# Mutating a nanobody against a Vagococcus metallo-endopeptidase

The target was an ImmA/IrrE family metallo-endopeptidase from Vagococcus.

Target sequence: MQNYERLMSQHEDITYIFDKNMPSKHKGLYIDNTMYLNKNQSAIELYSTVAEEIGHHLTSYGDIIDQSIADSRRQEKKARYIASLMTVSLEGLIKCSENELVYDWECAEFLQVTIESFNEAIELYKEKLGLKFVYNNYRFSFETAGSLNIKKENYLEEI

Starting nanobody, numbered sequentially along the chain: QVQLQESGGGLVQAGGSLRLSCAASGTISSSDMMGWYRQAPGKQREWVAGIYDDRYALYADFVKGRFTISRDNAKNTVFLQMNSLKPEDTAVYYCNRGNGTSGVPLDPWGKGTQVTVSS

Predicted starting complex, target first:
Amino acid sequence: MQNYERLMSQHEDITYIFDKNMPSKHKGLYIDNTMYLNKNQSAIELYSTVAEEIGHHLTSYGDIIDQSIADSRRQEKKARYIASLMTVSLEGLIKCSENELVYDWECAEFLQVTIESFNEAIELYKEKLGLKFVYNNYRFSFETAGSLNIKKENYLEEI
Amino acid sequence: QVQLQESGGGLVQAGGSLRLSCAASGTISSSDMMGWYRQAPGKQREWVAGIYDDRYALYADFVKGRFTISRDNAKNTVFLQMNSLKPEDTAVYYCNRGNGTSGVPLDPWGKGTQVTVSS
């Protein structure tokens, strides 16, 4: 099962349509609880596309219907952040570190995402979580020049 | 900021036709989806049709084959040709610009145009 198919199976409340007539410049569209997908994409590209459109679905239930153009840009960024959580998860980054993957392209290949999606996710994590944080007993640190350091936090903090 | 104004509604007998117009006050990007929505009394607003540029149109299942969306980019105008109208089509019809590539409508909405289909 491809990663984009797994995402679709987890969101069965959405109607999915692969439309051969979709213009080549458009990868996907979410409207009226229906996701239209351009079939002229690799499985890796579809993973990013489906994740982003699911992000739009999830944000449209809350806030997106009542938007100015400025609010539209914020909602698009929110949808992309949600997509990043699904494709370039913090657990996925931990696995990259445990496999001693050093370069961004190695991590992108391991996670089966585009390099563009991987790098976007890293920037969104920096914005939302900061340059240093702890998740699931791992300490994440974004170093100078954009490198990422992940170390298991042993113990015990104290007490 | 682009303003949109709907017109062309009215009273029509079942089986009849109407043509709705949506005039834009400014330039609409070719990558924005323009759409028609409708709201019947006591119901939520629902998407009817959308169009990118003047060639890629999408339709809700309940209007497929009866309605045609079109766009005149030179006039900054979007149209909805409604044929074989049914009493269930009675609603206020709104046009709206989609939110980038997602097609999600943007606030504020216009006043809309009333369509009433009598049996």

All structures and binding outcomes here were computed, and none was checked by experiment.

## Mutant 1: Y52L

The binder's Y52, in CDR2, rested against target H26 and L29. With leucine there, predicted binding was stronger, and this mutant became the incumbent. L52 kept only the H26 contact, while binder V104 reached target H56. A smaller hydrophobic side chain may fit this spot more comfortably.

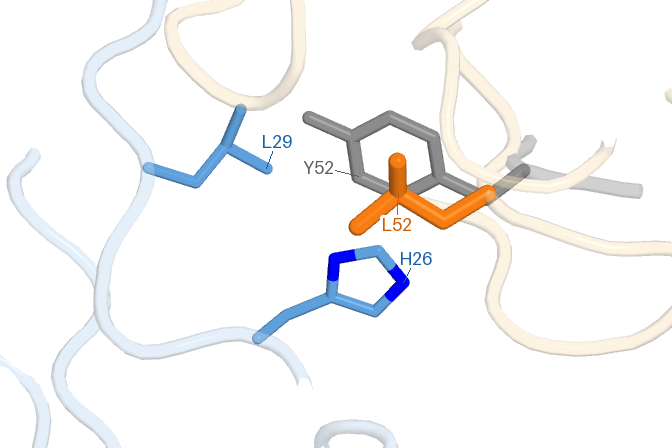
Y52L beside target H26 and L29, with the old side chain in gray, the new one in orange and target residues in blue. Here and below, any dashes link polar atoms that lie close in one sampled model; the text goes by what most predictions agree on, which may be fewer bonds.

## Mutant 2: Y56S + T101H

In CDR2, Y56 hydrogen-bonded to target D19 and lay against the loop formed by D19, N21, M22 and P23. In CDR3, T101 grazed target G28 and L29. The double mutant scored far below the incumbent and could not be placed reliably on the target. Losing the aromatic ring was a plausible cause, though the pairing left this open.

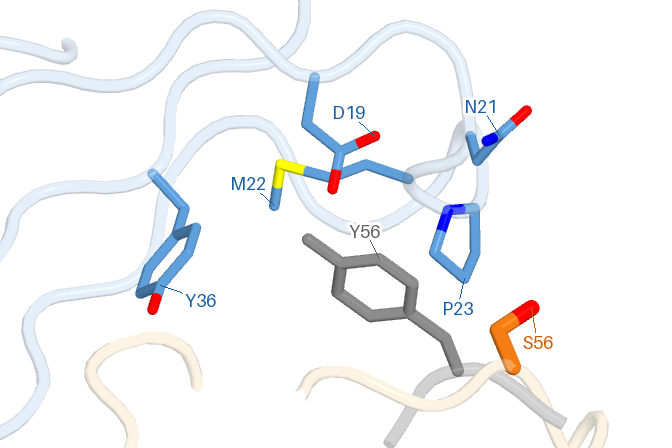
Y56S with target D19, N21, M22, P23 and Y36.

## Mutant 3: S30L

S30, in CDR1, only brushed target K25. Replacing it with leucine left predicted affinity about the same, and the incumbent stayed. L30 found no lasting contact, so its extra hydrophobic surface apparently went unused.

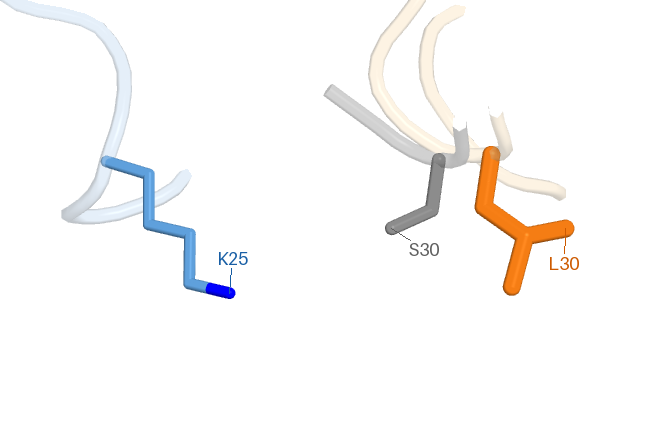
S30L near target K25.

## Mutant 4: N99Y + G103V

Within CDR3, N99 hydrogen-bonded to target E76, and G103 lightly touched target L29, Y30 and I31. This pair was far inferior by the score, with no dependable binding pose. Either removing the amide or crowding the glycine's position could have been responsible.

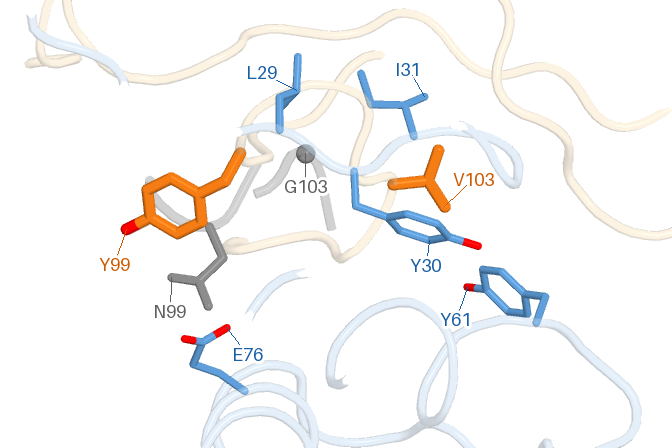
N99Y + G103V laid onto the earlier design's pose, with target L29, Y30, I31, Y61 and E76.

## Mutant 5: T101H

Here T101, at the edge of target G28 and L29, was changed alone. The mutant scored about level with the incumbent and was not kept. H101 skimmed the same residues along with target Y30 and E53, while binder V104 lost target H56. This tolerance suggested that Y56S had caused the drop in mutant 2.

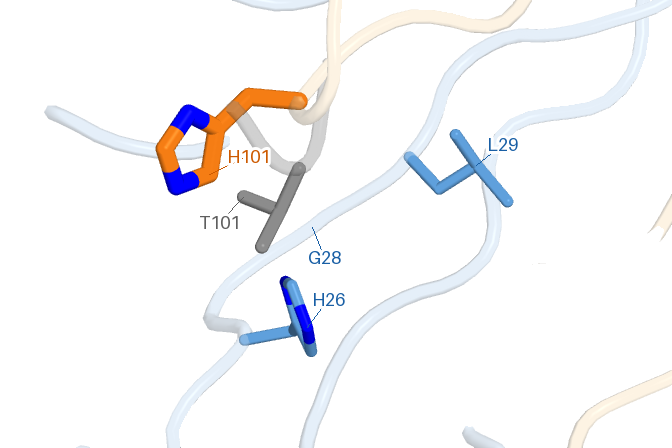
T101H with target H26, G28 and L29.

## Mutant 6: Y56R

Arginine replaced the tyrosine that bonded to target D19 and covered its loop. Predicted affinity decreased sharply, and no trustworthy pose emerged. Arginine can pair with aspartate, but its flexible chain was probably a poor substitute for a flat ring.

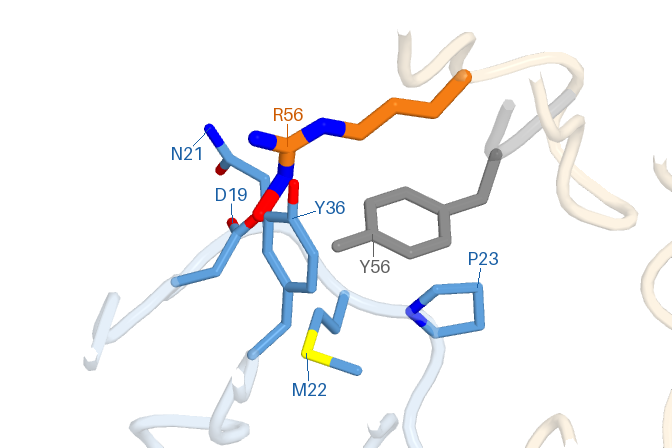
Y56R with target D19, N21, M22, P23 and Y36.

## Mutant 7: G103N

G103 sat in loose contact with the target strand at L29, Y30 and I31. Asparagine made little difference to predicted binding, so the incumbent held. N103 leaned on target I31, while binder V104 lost target H56, perhaps an even trade. Glycine was apparently not essential here.

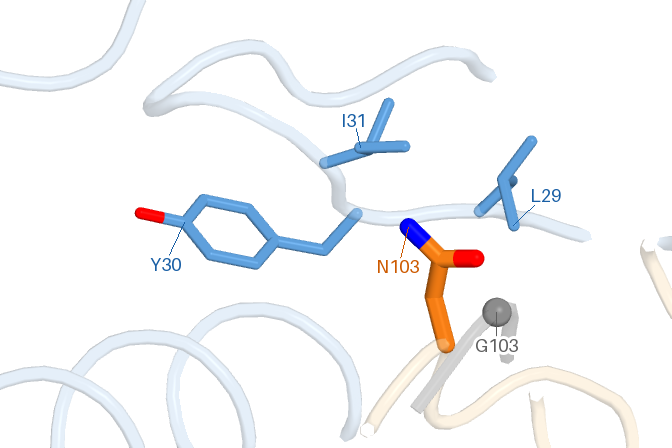
G103N beside target L29, Y30 and I31.

## Mutant 8: M33L + G98F

M33, in CDR1, packed against target L29, whereas G98, in CDR3, had no regular partner on the target. Together the mutations scored far above the incumbent, and both were carried forward.

L33 still met target L29, and F98 made no persistent contact, but the nanobody shifted. Its framework residues Y37 and R45 now packed against target I64 and I65, respectively, and S30 hydrogen-bonded to target K25. Binder V104 left target H56. The benefit may have come from this reseating on a hydrophobic patch, though neither mutation could be credited alone.

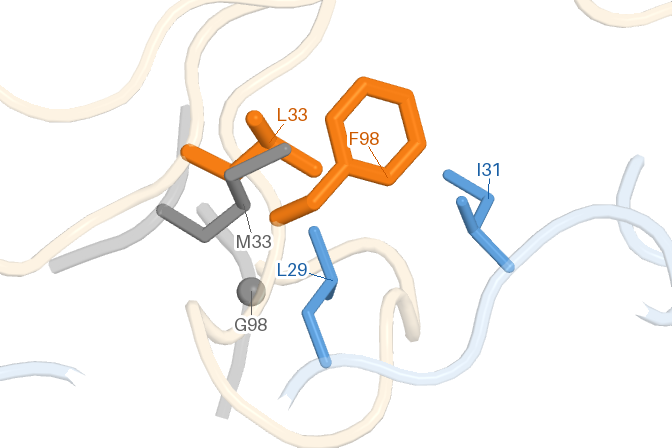
M33L + G98F with target L29 and I31.

## Mutant 9: N99G

N99 still offered its amide to target E76. Cutting it back to glycine was predicted to impair binding, and the change was dropped. G99 had no stable contact, and binder S30 lost its bond to target K25, although binder T101 gained one to target E52. Removing a hydrogen bond while loosening CDR3 probably outweighed that gain.

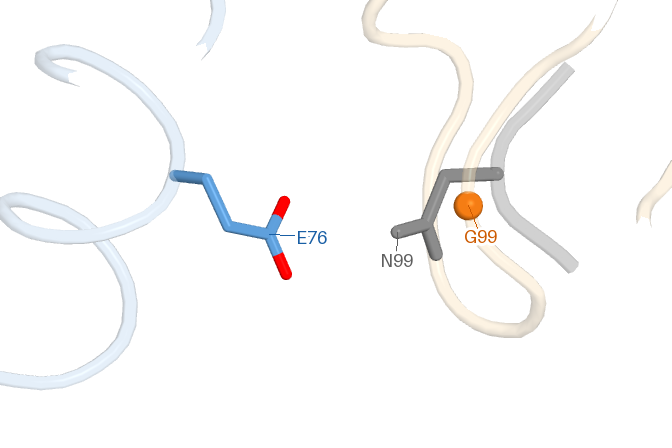
N99G near target E76.

## Mutant 10: S102Y

S102, in CDR3, touched target H56 and hydrogen-bonded to target E76. The tyrosine version was inferior by the score. Y102 packed against both residues but made no bond to E76. The backbone hydrogen bond between binder T101 and target Y30 also disappeared, as did the bond from S30 to target K25. A small hydroxyl side chain seemed better suited to this polar site.

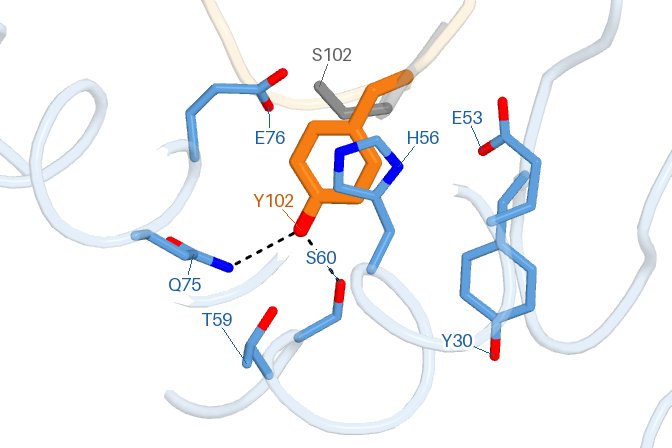
S102Y among target Y30, E53, H56, T59, S60, Q75 and E76.

## Mutant 11: P105M

P105, in CDR3, lay against target I64, and its backbone hydrogen-bonded to target S72. With methionine, predicted affinity was essentially unchanged, and proline stayed.

M105 kept the backbone bond and moved its packing to target S68 and I69, while binder V104 reached target R73. Binder N99 and T101 lost their hydrogen bonds to target E76 and Y30, and S102 left target H56. Gains and losses appeared to cancel.

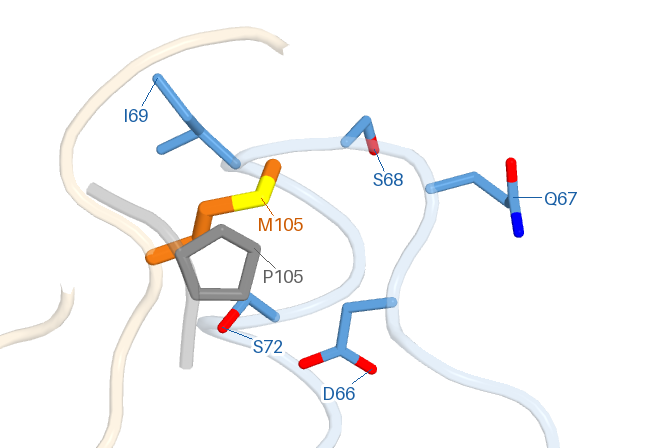
P105M with target D66, Q67, S68, I69 and S72, the old binder laid onto the new pose.

## Mutant 12: Y56R

Y56R was applied again, now to the incumbent containing L33 and F98, where Y56 still covered the target's D19 loop. Predicted binding was much weaker.

R56 formed a salt bridge with target D19 and touched N21, but abandoned M22 and P23. Other contacts rearranged, with binder L33 moving from target L29 to H26 and binder Y37 losing target I64. Charge pairing apparently could not replace the ring's packing.

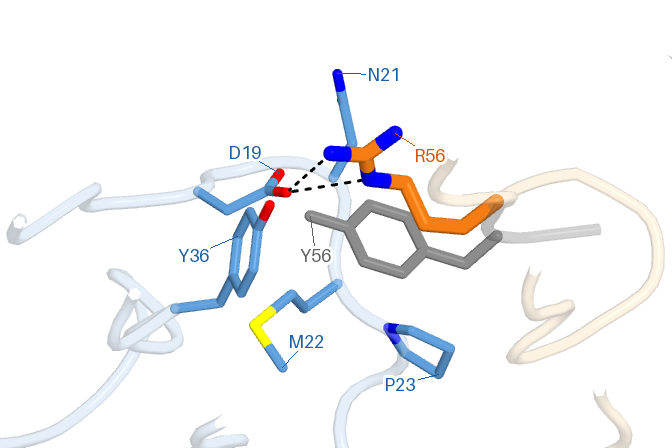
Y56R in this background, with target D19, N21, M22, P23 and Y36.

## Mutant 13: D53W

D53, in CDR2, made glancing contact with target P23 and K25. Tryptophan there scored below the incumbent. W53 found no steady partner, and the pose moved, bringing binder Y37 onto target I31 and D32. Binder Y56 lost target N21, while S30 and S102 lost their bonds to target K25 and E76. The bulky ring may have been hard to accommodate in the previous orientation.

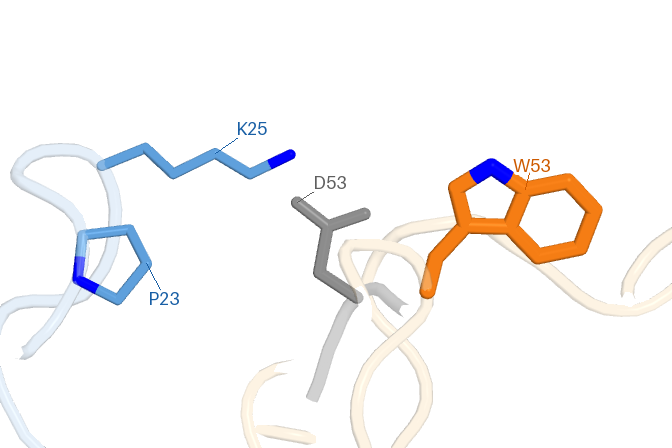
D53W near target P23 and K25.

## Mutant 14: Y59V

Y59, in CDR2, had no consistent contact with the target. Predicted affinity increased with valine, making this mutant the incumbent. V59 did not engage the target either, so the contacts did not explain the gain.

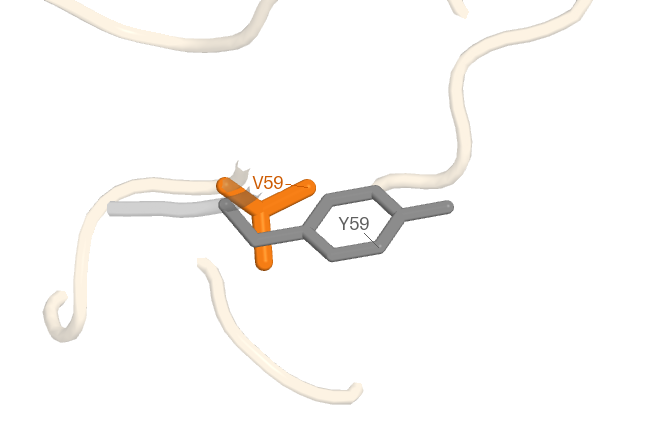
Y59V, with no target residue close enough to be drawn.

## Mutant 15: L52P

L52 rested on target H26. Proline in its place was predicted to impair binding severely. P52 still touched H26, but binder Q1, S30 and L33 lost target I69, K25 and L29, respectively. New contacts, including a salt bridge from binder R45 to target D66, did not compensate. Proline restricts the backbone and lacks an amide hydrogen, so it may have distorted CDR2.

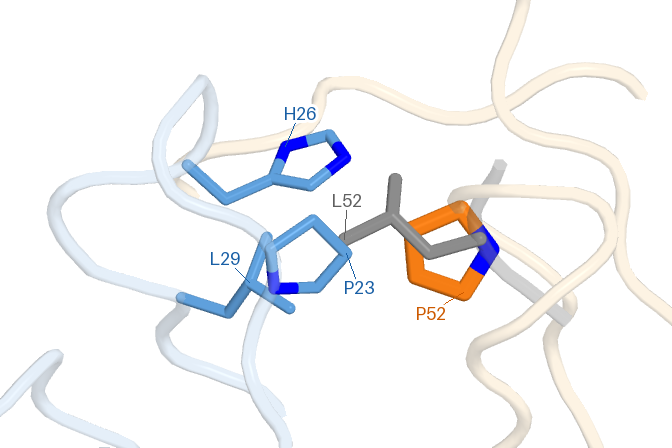
L52P with target P23, H26 and L29.

## Mutant 16: F98L + P105V

F98 just reached target I64, while P105 packed against target I64 and Q67 and made its backbone bond to S72. The combination scored well below the incumbent.

L98 grazed target I31, and V105 retained only the backbone bond. Binder Y37 lost target I64, and binder V104 lost target E76. Poorer coverage of I64 was a possible reason. The earlier tolerance of methionine at 105 cast some suspicion on F98L, but valine might behave differently.

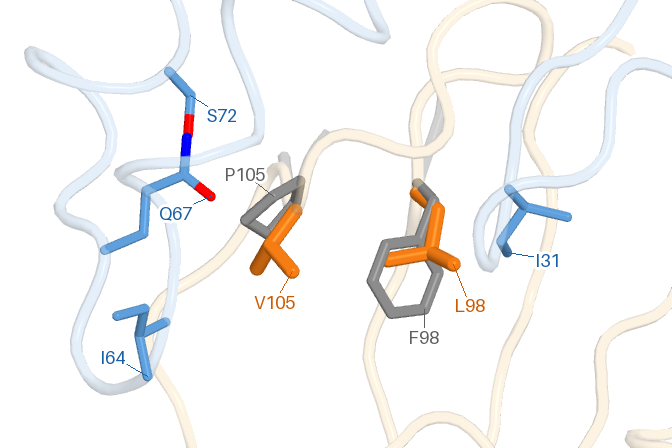
F98L + P105V with target I31, I64, Q67 and S72.

## Mutant 17: D53R

In this incumbent, D53 packed against target P23. Swapping it for arginine made predicted binding far weaker. R53 held no contact, and binder Q1, S30 and L33 lost the same partners as in mutant 15. As with tryptophan, a larger side chain seemed to fit poorly, and the positive charge near target K25 may have added to the cost.

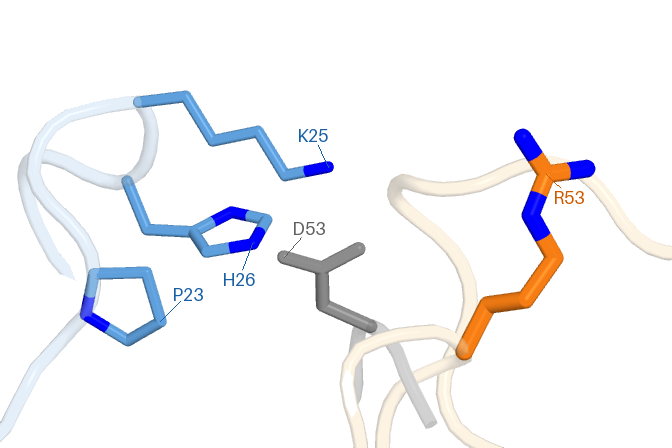
D53R with target P23, K25 and H26.

## Mutant 18: Y56H

Histidine took the place of Y56, the ring spanning the target loop from D19 to P23. The result was far inferior by the score, and the incumbent stood.

H56 in the binder preserved the hydrogen bond to target D19 and the packing on N21, M22 and P23. Even so, binder L33 slid from target L29 to H26, and Q1 and S30 lost their partners. The local contacts hardly explained so large a drop, though a shorter ring may have pulled the nanobody out of position.

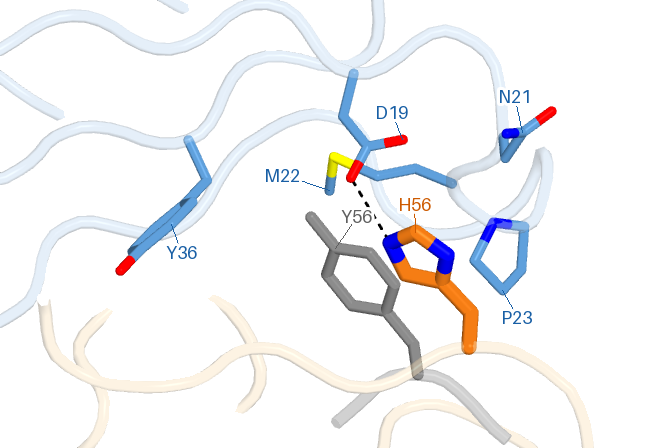
Y56H with target D19, N21, M22, P23 and Y36.

## What the predictions favor

The best design was mutant 14, carrying M33L + Y52L + Y59V + G98F. It scored far above the starting nanobody, with a moderately confident predicted interface.

Final sequence: QVQLQESGGGLVQAGGSLRLSCAASGTISSSDLMGWYRQAPGKQREWVAGILDDRYALVADFVKGRFTISRDNAKNTVFLQMNSLKPEDTAVYYCNRFNGTSGVPLDPWGKGTQVTVSS

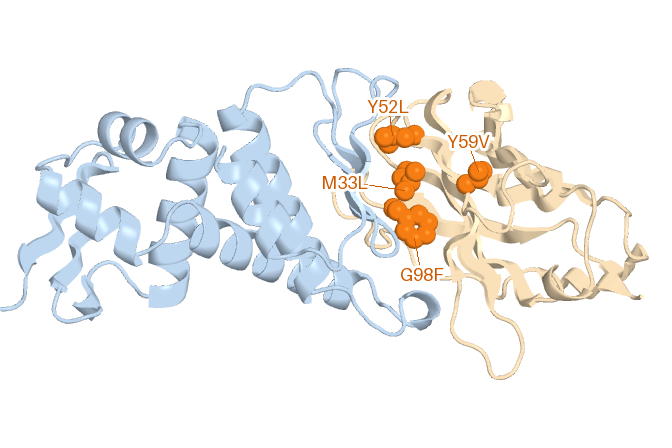
The final complex, with the target in pale blue, the binder in pale orange and the side chains that differ from the start as orange spheres.

The clearest predicted preference was for tyrosine at binder position 56, both bonding to target D19 and covering N21, M22 and P23. Nearby, the predictions favored leucine at 52 against target H26 and a small aspartate at 53 beside target P23 and K25.

In CDR3, they favored the compact polar residues N99 and S102 near target E76. Positions 101 and 105 made backbone bonds to target Y30 and S72 and, like 103, each tolerated a different side chain.

The binder's framework supplied much of the remaining packing, with Y37, R45, Y94 and W109 around target I64 and I65, and W47 on target I31 and D32. These were never mutated, so their importance was inferred from contacts. L33, on target L29, was favored as a pair with F98, and V59 helped without touching the target.

The predictions argued against replacing Y56, even with a residue able to bond to target D19. They also disfavored proline at 52, large side chains at 53, glycine at 99 and tyrosine at 102.